Designing a helical minibinder against bacterial ClpS

A binder for this site on ClpS, the bacterial ATP-dependent Clp protease adapter protein, faces a mixed surface. Greasy methionine, valine, isoleucine and leucine side chains lie beside acidic residues and a loop with exposed backbone groups. The problem is to cover the nonpolar surface without leaving polar groups cut off from both water and a partner.

The target sequence is: MPDLPDRADDAEVLSETASKLEKPKLYKVLLHNDDFTTMDFVVFILSHVFSRPEAESIAIMLQVHNEGVGVAGIYPYEIATMKADKATNLAKAREFPLLCTIEEE

The starting binder, 76 residues long, is: NLKDFKKILKLFKKKGKPKAKKEFKEIYKDFEKLIKKVRKALKNGDLDKKELKKLLKELDEYHEKLNKIKREVLKN

A model of the two together, with the target as the first chain:
């Protein structure tokens, strides 16, 4: 009967672990409006860094202009950080002052 | 955004530049109309890639004109 205790312990541990699992923390990457970054560049960033379809990229770009801020995407922290950094570096290469920030969802 | 437009209009009042103020208001009205046109087309799915690229270029032309005037007003 050595197999029964191991199977019961395994099922109990798996059940307890599943019931204690928390949702992974996700982070919004925010793009902020400014007077110098072109709308075309914002669409480019949304499409190529954040993998948004072109229509969504244009809609989010217009939201950034109209509301002052828009959500580029929602990711785990490490991915959100890497994508924000990539967007920032591409903006710096074009001498655009595009501000990218991250906040917990 | 709309807050920046209102700030610029107030600065024109202080500086007494009625021709530049009129020009800025007219360009901004055309810019807003183009934004609404683009949003409607995206909602309806009516534009192809070529048309959207053309409209984005027009948006950036208006955007640059408005920001150039804004920079000139803020410089003084």
């Amino acid at each position: 009967m050595p197999d029964l205790p191991d199977r019961a312990d395994d099922a109990e541990v798996l059940s307890e672990t599943a019931s204690k699992l928390e949702k992974p923390k996700l982070y919004k990457v925010l793009l902020h409006n400014d007077d110098f970054t072109t709308m075309d560049f914002v669409v480019f960033i949304l499409s190529h860094v954040f993998s948004r379809p072109e229509a969504e990229s244009i809609a989010i770009m217009l939201q950034v202009h109209n509301e002052g801020v828009g959500v580029a995407g929602i990711y785990p922290y490490e991915i959100a950080t890497m994508k924000a950094d990539k967007a920032t570096n591409l903006a710096k290469a074009r001498e655009f002052p595009l501000l990218c920030t991250i906040e917990e969802e | 955004n709309l807050k920046d437009f209102k700030k610029i209009l107030k600065l024109f009042k202080k500086k007494g530049k009625p021709k530049a103020k009129k020009e800025f208001k007219e360009i901004y009205k055309d810019f807003e109309k183009l934004i609404k046109k683009v949003r409607k087309a995206l909602k309806n799915g009516d534009l192809d890639k070529k048309e959207l690229k053309k409209l984005l270029k027009e948006l950036d032309e208006y955007h640059e004109k408005l920001n150039k005037i804004k920079r000139e007003v803020l410089k003084n």

All structures and binding changes here are computed, not measured, and reflect how a structure prediction model rates each variant's interface. Every candidate is made from the template, the best design so far, and compared with it. Substitutions are always in the binder, which meets the target mainly through helices 2 and 3.

What happens when helix 3 receives L55->M and R71->Q? Predicted binding is much weaker. Binder L55 has no steady target contact, while R71 rests against the target's F36 ring. The shorter glutamine may cover that ring less well in this setting, but the candidate cannot be placed reliably enough to tell.

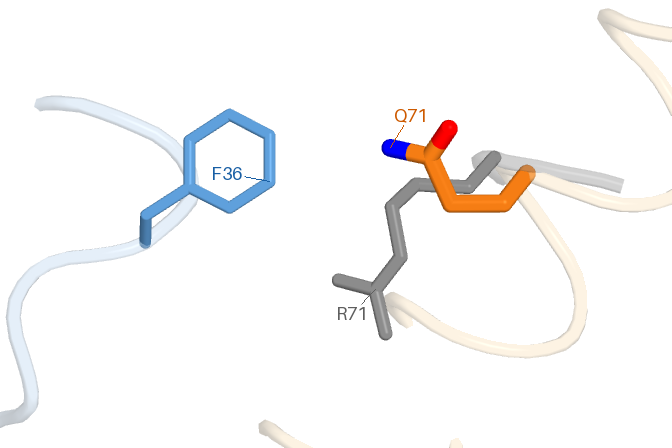
R71->Q near target F36, overlaid on the template's pose, with the old side chain gray, the new one orange and target residues blue. In every panel, a dashed line is a polar contact in that particular model; a bond that most other predictions lack is treated as absent in the text.

How does helix 2 respond to F31->N, I35->V and L42->F? The candidate ranks far lower. In the template, F31 lies against target M39 and H65, I35 against target L62, and L42 against target A55 and I58. No dependable complex emerges, perhaps because shrinking two side chains and enlarging another spoils a fitted nonpolar face.

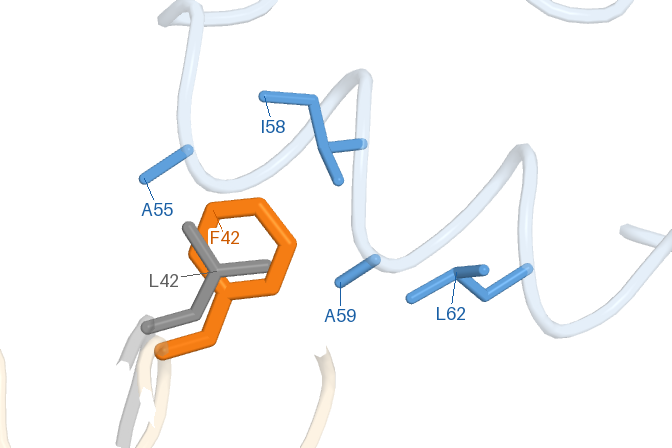
L42->F beside target A55, I58, A59 and L62.

What does pairing A20->M with R71->Q do? Computed binding goes down sharply, and the binding position becomes uncertain. Binder A20, in helix 2, makes no lasting contact, so suspicion falls on the recurring loss of the arginine beside target F36.

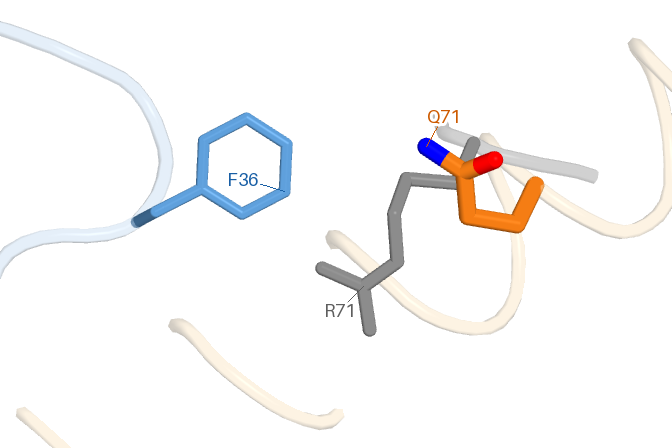
R71->Q and target F36, with the candidate overlaid on the template's pose.

How do L56->I and H63->K fare in helix 3? The modelled interface deteriorates badly. Binder L56 normally meets target V43, and H63 meets target M39. Isoleucine branches nearer the backbone, and lysine trades a ring for a flexible charged chain, but without a trustworthy structure their effects cannot be separated.

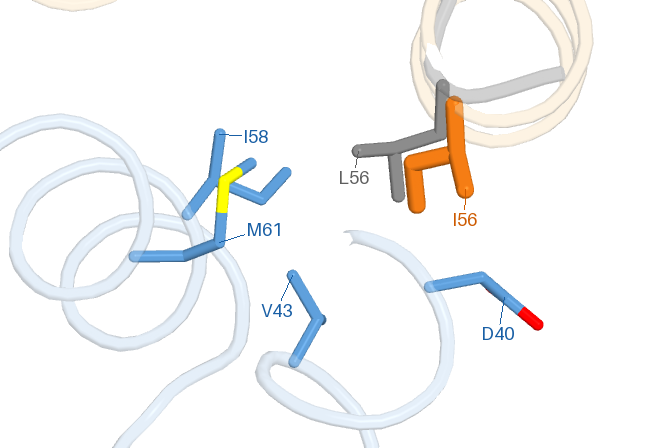
L56->I overlaid on the template's pose, near target D40, V43, I58 and M61.

What follows from N1->G, D60->L and K70->R? Predicted binding is far weaker, with no settled placement. The binder's terminal N1 only grazes the target. In helix 3, D60 hydrogen-bonds to the backbone of target M39 and D40, and K70 forms a salt bridge with target D35. Arginine keeps the charge, whereas a leucine side chain cannot accept hydrogen bonds, making D60->L the likeliest cause.

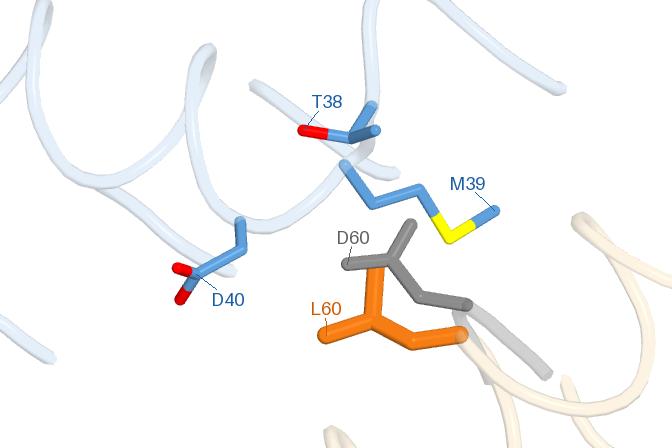
D60->L beside target T38, M39 and D40.

Where does a candidate with P18->G and R71->Q rank? It ranks much lower, and its contacts are unresolved. Binder P18, in helix 2, has no regular target partner. Glycine could loosen the fold, but the only direct contact at stake is again that of R71 with target F36.

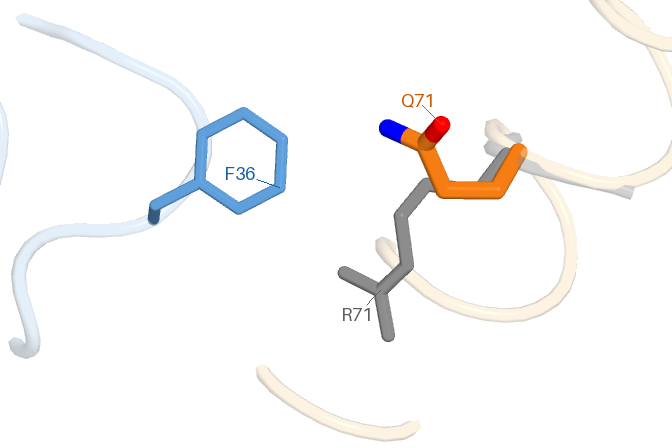
R71->Q next to target F36, superimposed on the template's pose.

What if P18->G comes with K49->A instead? Computed binding is about the same, and the starting design remains the template. Binder position 49, in helix 3, only brushes target E54 as either lysine or alanine, while binder N67 loses its hydrogen bond to the target D35 backbone. Tolerance of G18 here suggests that R71->Q drives the previous drop.

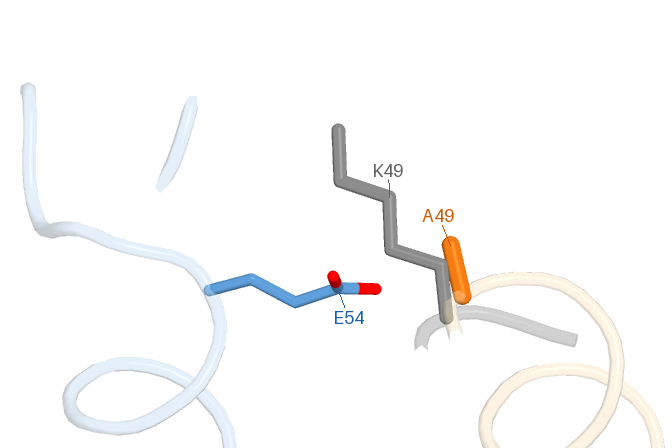
K49->A beside target E54.

What is the effect of L59->W, D60->V and K70->A in helix 3? The modelled interface deteriorates severely, leaving no credible arrangement. Tryptophan adds bulk where binder L59 meets target M39, valine removes the carboxylate that binds the target backbone, and alanine cannot pair with target D35. Any of these could contribute.

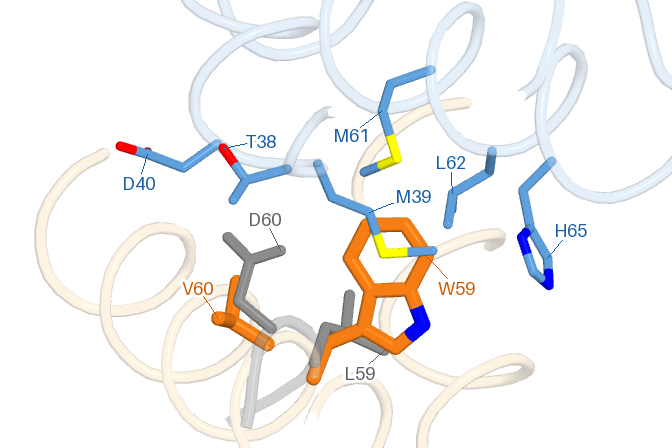
L59->W and D60->V overlaid on the template's pose, near target T38, M39, D40, M61, L62 and H65.

How does binding respond to D60->I and H63->L? It is predicted to be much weaker, and no reliable complex forms. Both substitutions put hydrocarbon in place of polar groups beside target M39. As with leucine and valine at binder position 60, isoleucine probably leaves the target's backbone amides without their partner.

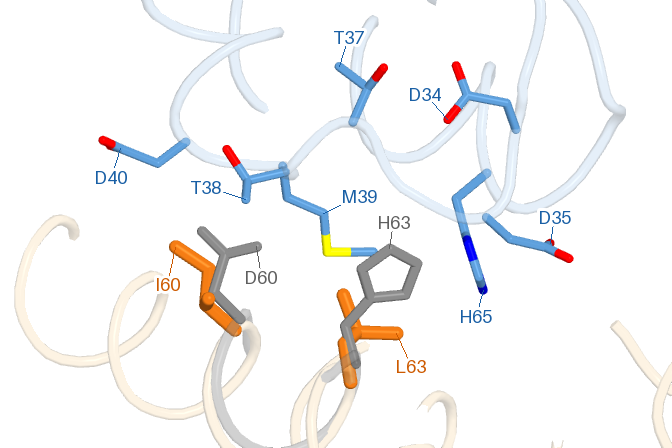
H63->L and D60->I overlaid on the template's pose, near target D34, D35, T37, T38, M39, D40 and H65.

What about F31->I and L42->V in helix 2? This candidate ranks far lower and cannot be positioned with confidence. Both replacements are nonpolar, but smaller and branched near the backbone. The contacts with target M39, H65, A55 and I58 may therefore depend on reach and shape as well as greasiness.

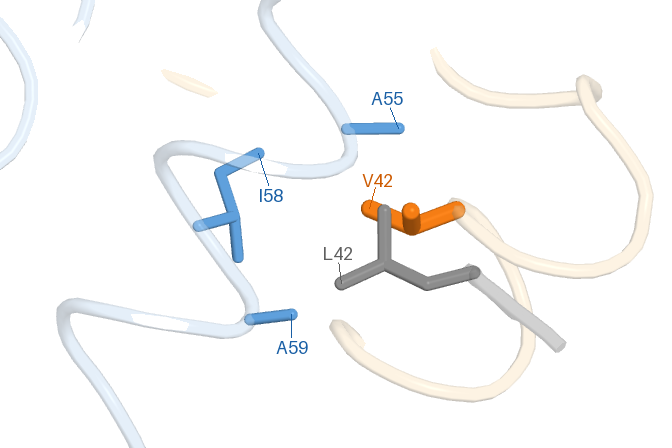
L42->V beside target A55, I58 and A59.

What do V38->E and L56->M produce? Computed binding goes down steeply, with the new contacts unknown. Binder V38, in helix 2, sits against target L62, where burying a charge would probably be costly. Methionine may also fit target V43 less neatly than binder L56 does.

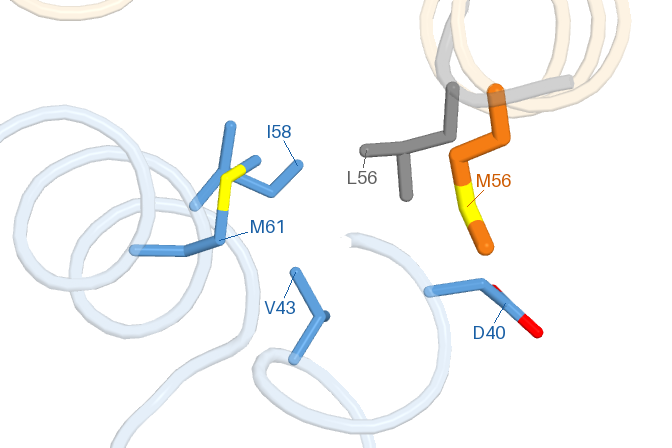
L56->M superimposed on the template's pose, near target D40, V43, I58 and M61.

What comes of R39->E, K65->Q and N67->T? Predicted binding is much stronger, and all three enter the template. In helix 2, E39 still touches target L62 but exchanges the arginine's hydrogen bond to that residue's backbone for one to target N66, whose amide suits a carboxylate. In helix 3, T67 keeps the hydrogen bond to the target D35 backbone and now leans on target F36, plausibly helped by its methyl group. Binder Q65, like the lysine before it, has no steady contact. Elsewhere, binder H63 gains close contact with target D35 as K70 loses some. No single substitution can claim the gain.

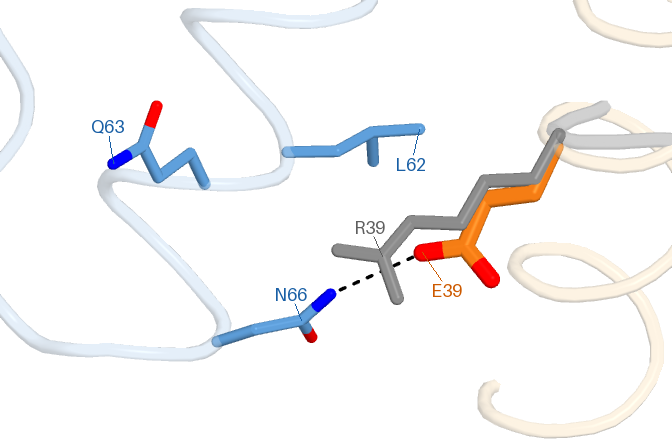
R39->E beside target L62, Q63 and N66.

How does this template take K21->E, K68->A and R71->Q? Its rank is essentially unchanged, so none is kept. Binder positions 21 and 68 stay out of steady contact, and E39 slips away from target L62. Q71 lies against target F36 as arginine did. Glutamine is thus tolerated here, possibly because binder T67 now shares the ring.

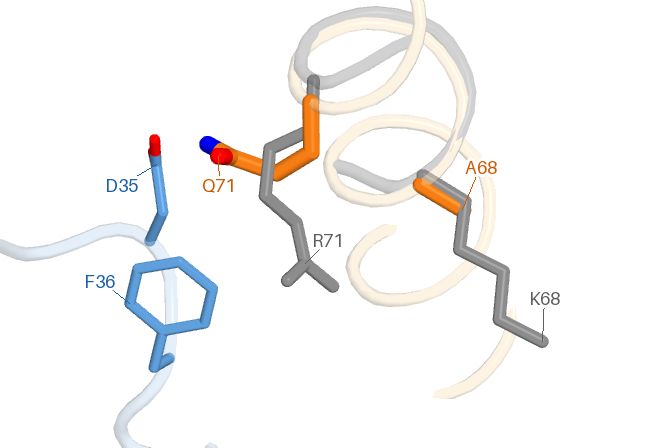
R71->Q and K68->A near target D35 and F36.

What results from I35->F, L52->I and K53->Y? Computed binding goes down. Binder F35 reaches beyond target L62 to H65 and N66, I52 still meets target I58, and Y53 newly touches target V43 and hydrogen-bonds to target E54. However, binder L56 leaves target V43, N1 leaves target N66, T67 loses its backbone hydrogen bond, and D60 approaches the like-charged target D40. The added rings seem to gain contacts by displacing others.

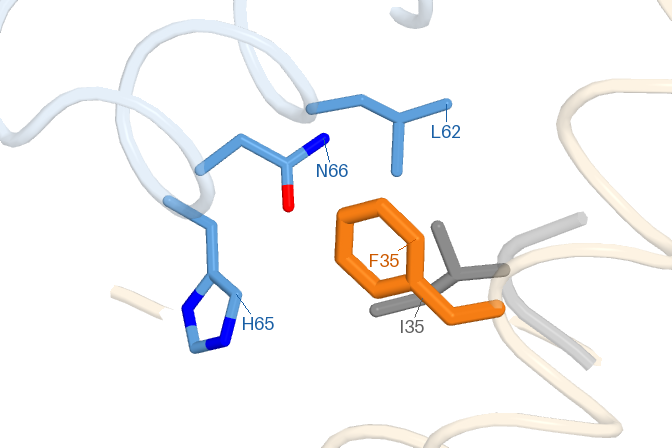
I35->F beside target L62, H65 and N66.

How do F31->N and I35->T compare with the template? The modelled interface deteriorates greatly. These smaller polar residues give up the close fit against target M39, H65 and L62 and merely skim the surface. Binder E39 also loses target L62 and N66, although binder H63 picks up target H65. The nonpolar pair probably holds helix 2 in place for its neighbours.

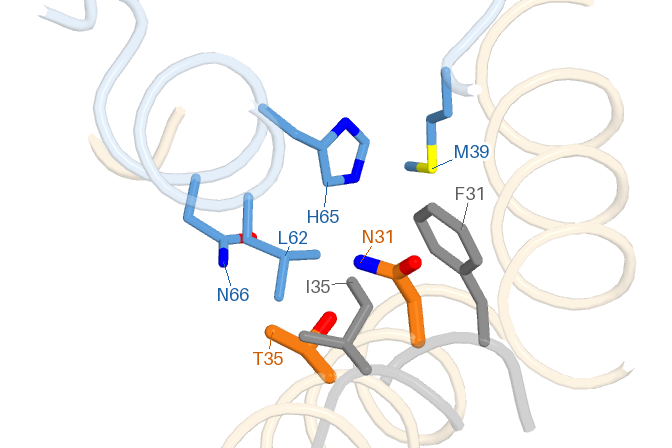
F31->N and I35->T near target M39, L62, H65 and N66.

What happens with K49->H and H63->K in helix 3? The candidate ranks higher and becomes the template. Binder H49 rests on target E54 and hydrogen-bonds to it, where lysine made only glancing contact. Binder K63 stays against target D35 and adds hydrogen bonds to the backbone of target D34 and T37, whose carbonyls suit an ammonium group. Either substitution may account for the gain, and the earlier drop with H63->K may reflect L56->I or the different template.

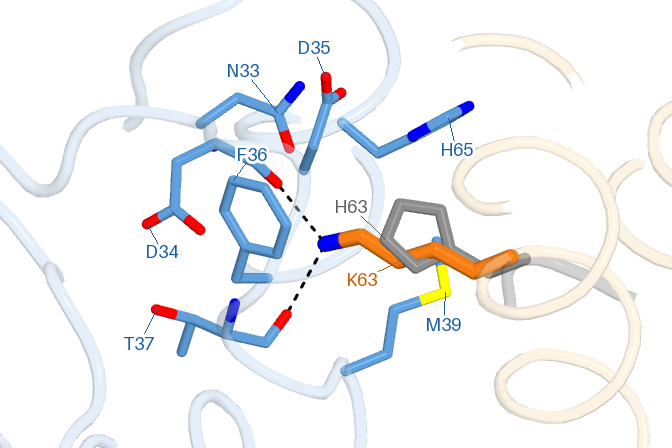
H63->K among target N33, D34, D35, F36, T37, M39 and H65.

Where do L42->A, L56->F and K63->M lead? Predicted binding is far weaker. Binder A42 keeps target I58 but loses A55 and A59, and M63 cannot make lysine's hydrogen bonds, hardly reaching the target loop. Binder F56 spreads from target V43 to I58 and M61, while binder V38 parts from target L62. The losses apparently outweigh anything the ring adds.

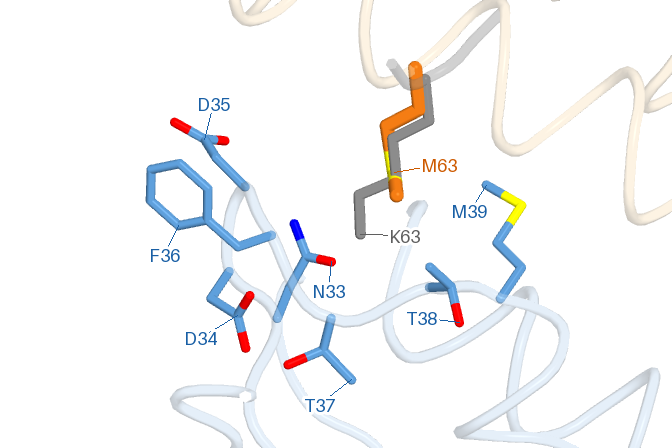
K63->M near target N33, D34, D35, F36, T37, T38 and M39.

What do L2->E and L56->I do? Computed binding goes down heavily, and the placement becomes unreliable. Binder L2, in helix 1, has no steady target contact, though a charge there could disturb the fold. L56->I now features in two large drops, suggesting that isoleucine fits poorly beside target V43, but it is never tested alone.

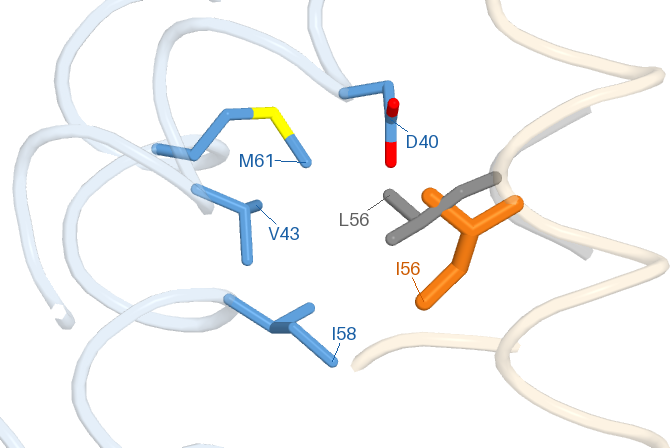
L56->I laid over the template's pose, beside target D40, V43, I58 and M61.

The best design overall carries R39->E, K49->H, H63->K, K65->Q and N67->T. It ranks far higher than the start, and its interface is predicted with confidence.

Its sequence is: NLKDFKKILKLFKKKGKPKAKKEFKEIYKDFEKLIKKVEKALKNGDLDHKELKKLLKELDEYKEQLTKIKREVLKN

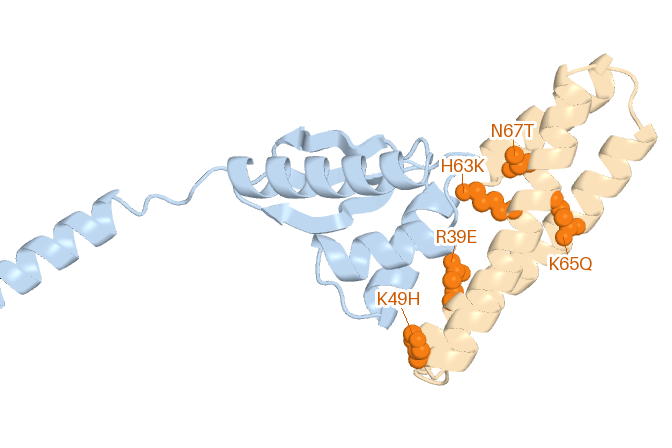
The final complex, with the target pale blue, the binder pale orange and the side chains that differ from the start as orange spheres.

The predictions favor a closely fitted nonpolar centre. Binder F31 and L59 cover target M39, binder I35 and V38 cover target L62, binder L42 and L52 meet target I58, and binder L56 meets target V43.

Around that centre, they favor polar groups with specific partners. Binder position 60 takes an aspartate for the backbone of target M39 and D40, and position 63 a lysine for that of target D34 and T37. Binder T67 and K70 engage target D35, while E39 hydrogen-bonds to target N66 and H49 to target E54. Arginine is the safer choice at binder position 71 against target F36, since glutamine is tolerated only in a template containing T67.

The evidence comes from combined substitutions, but it argues against nonpolar replacements for binder D60 or K63, polar residues at positions 31, 35 and 38, and changes of size or branching at F31, L42 and L56. Extra aromatic bulk is also best avoided, as it can add contacts while predicted binding weakens.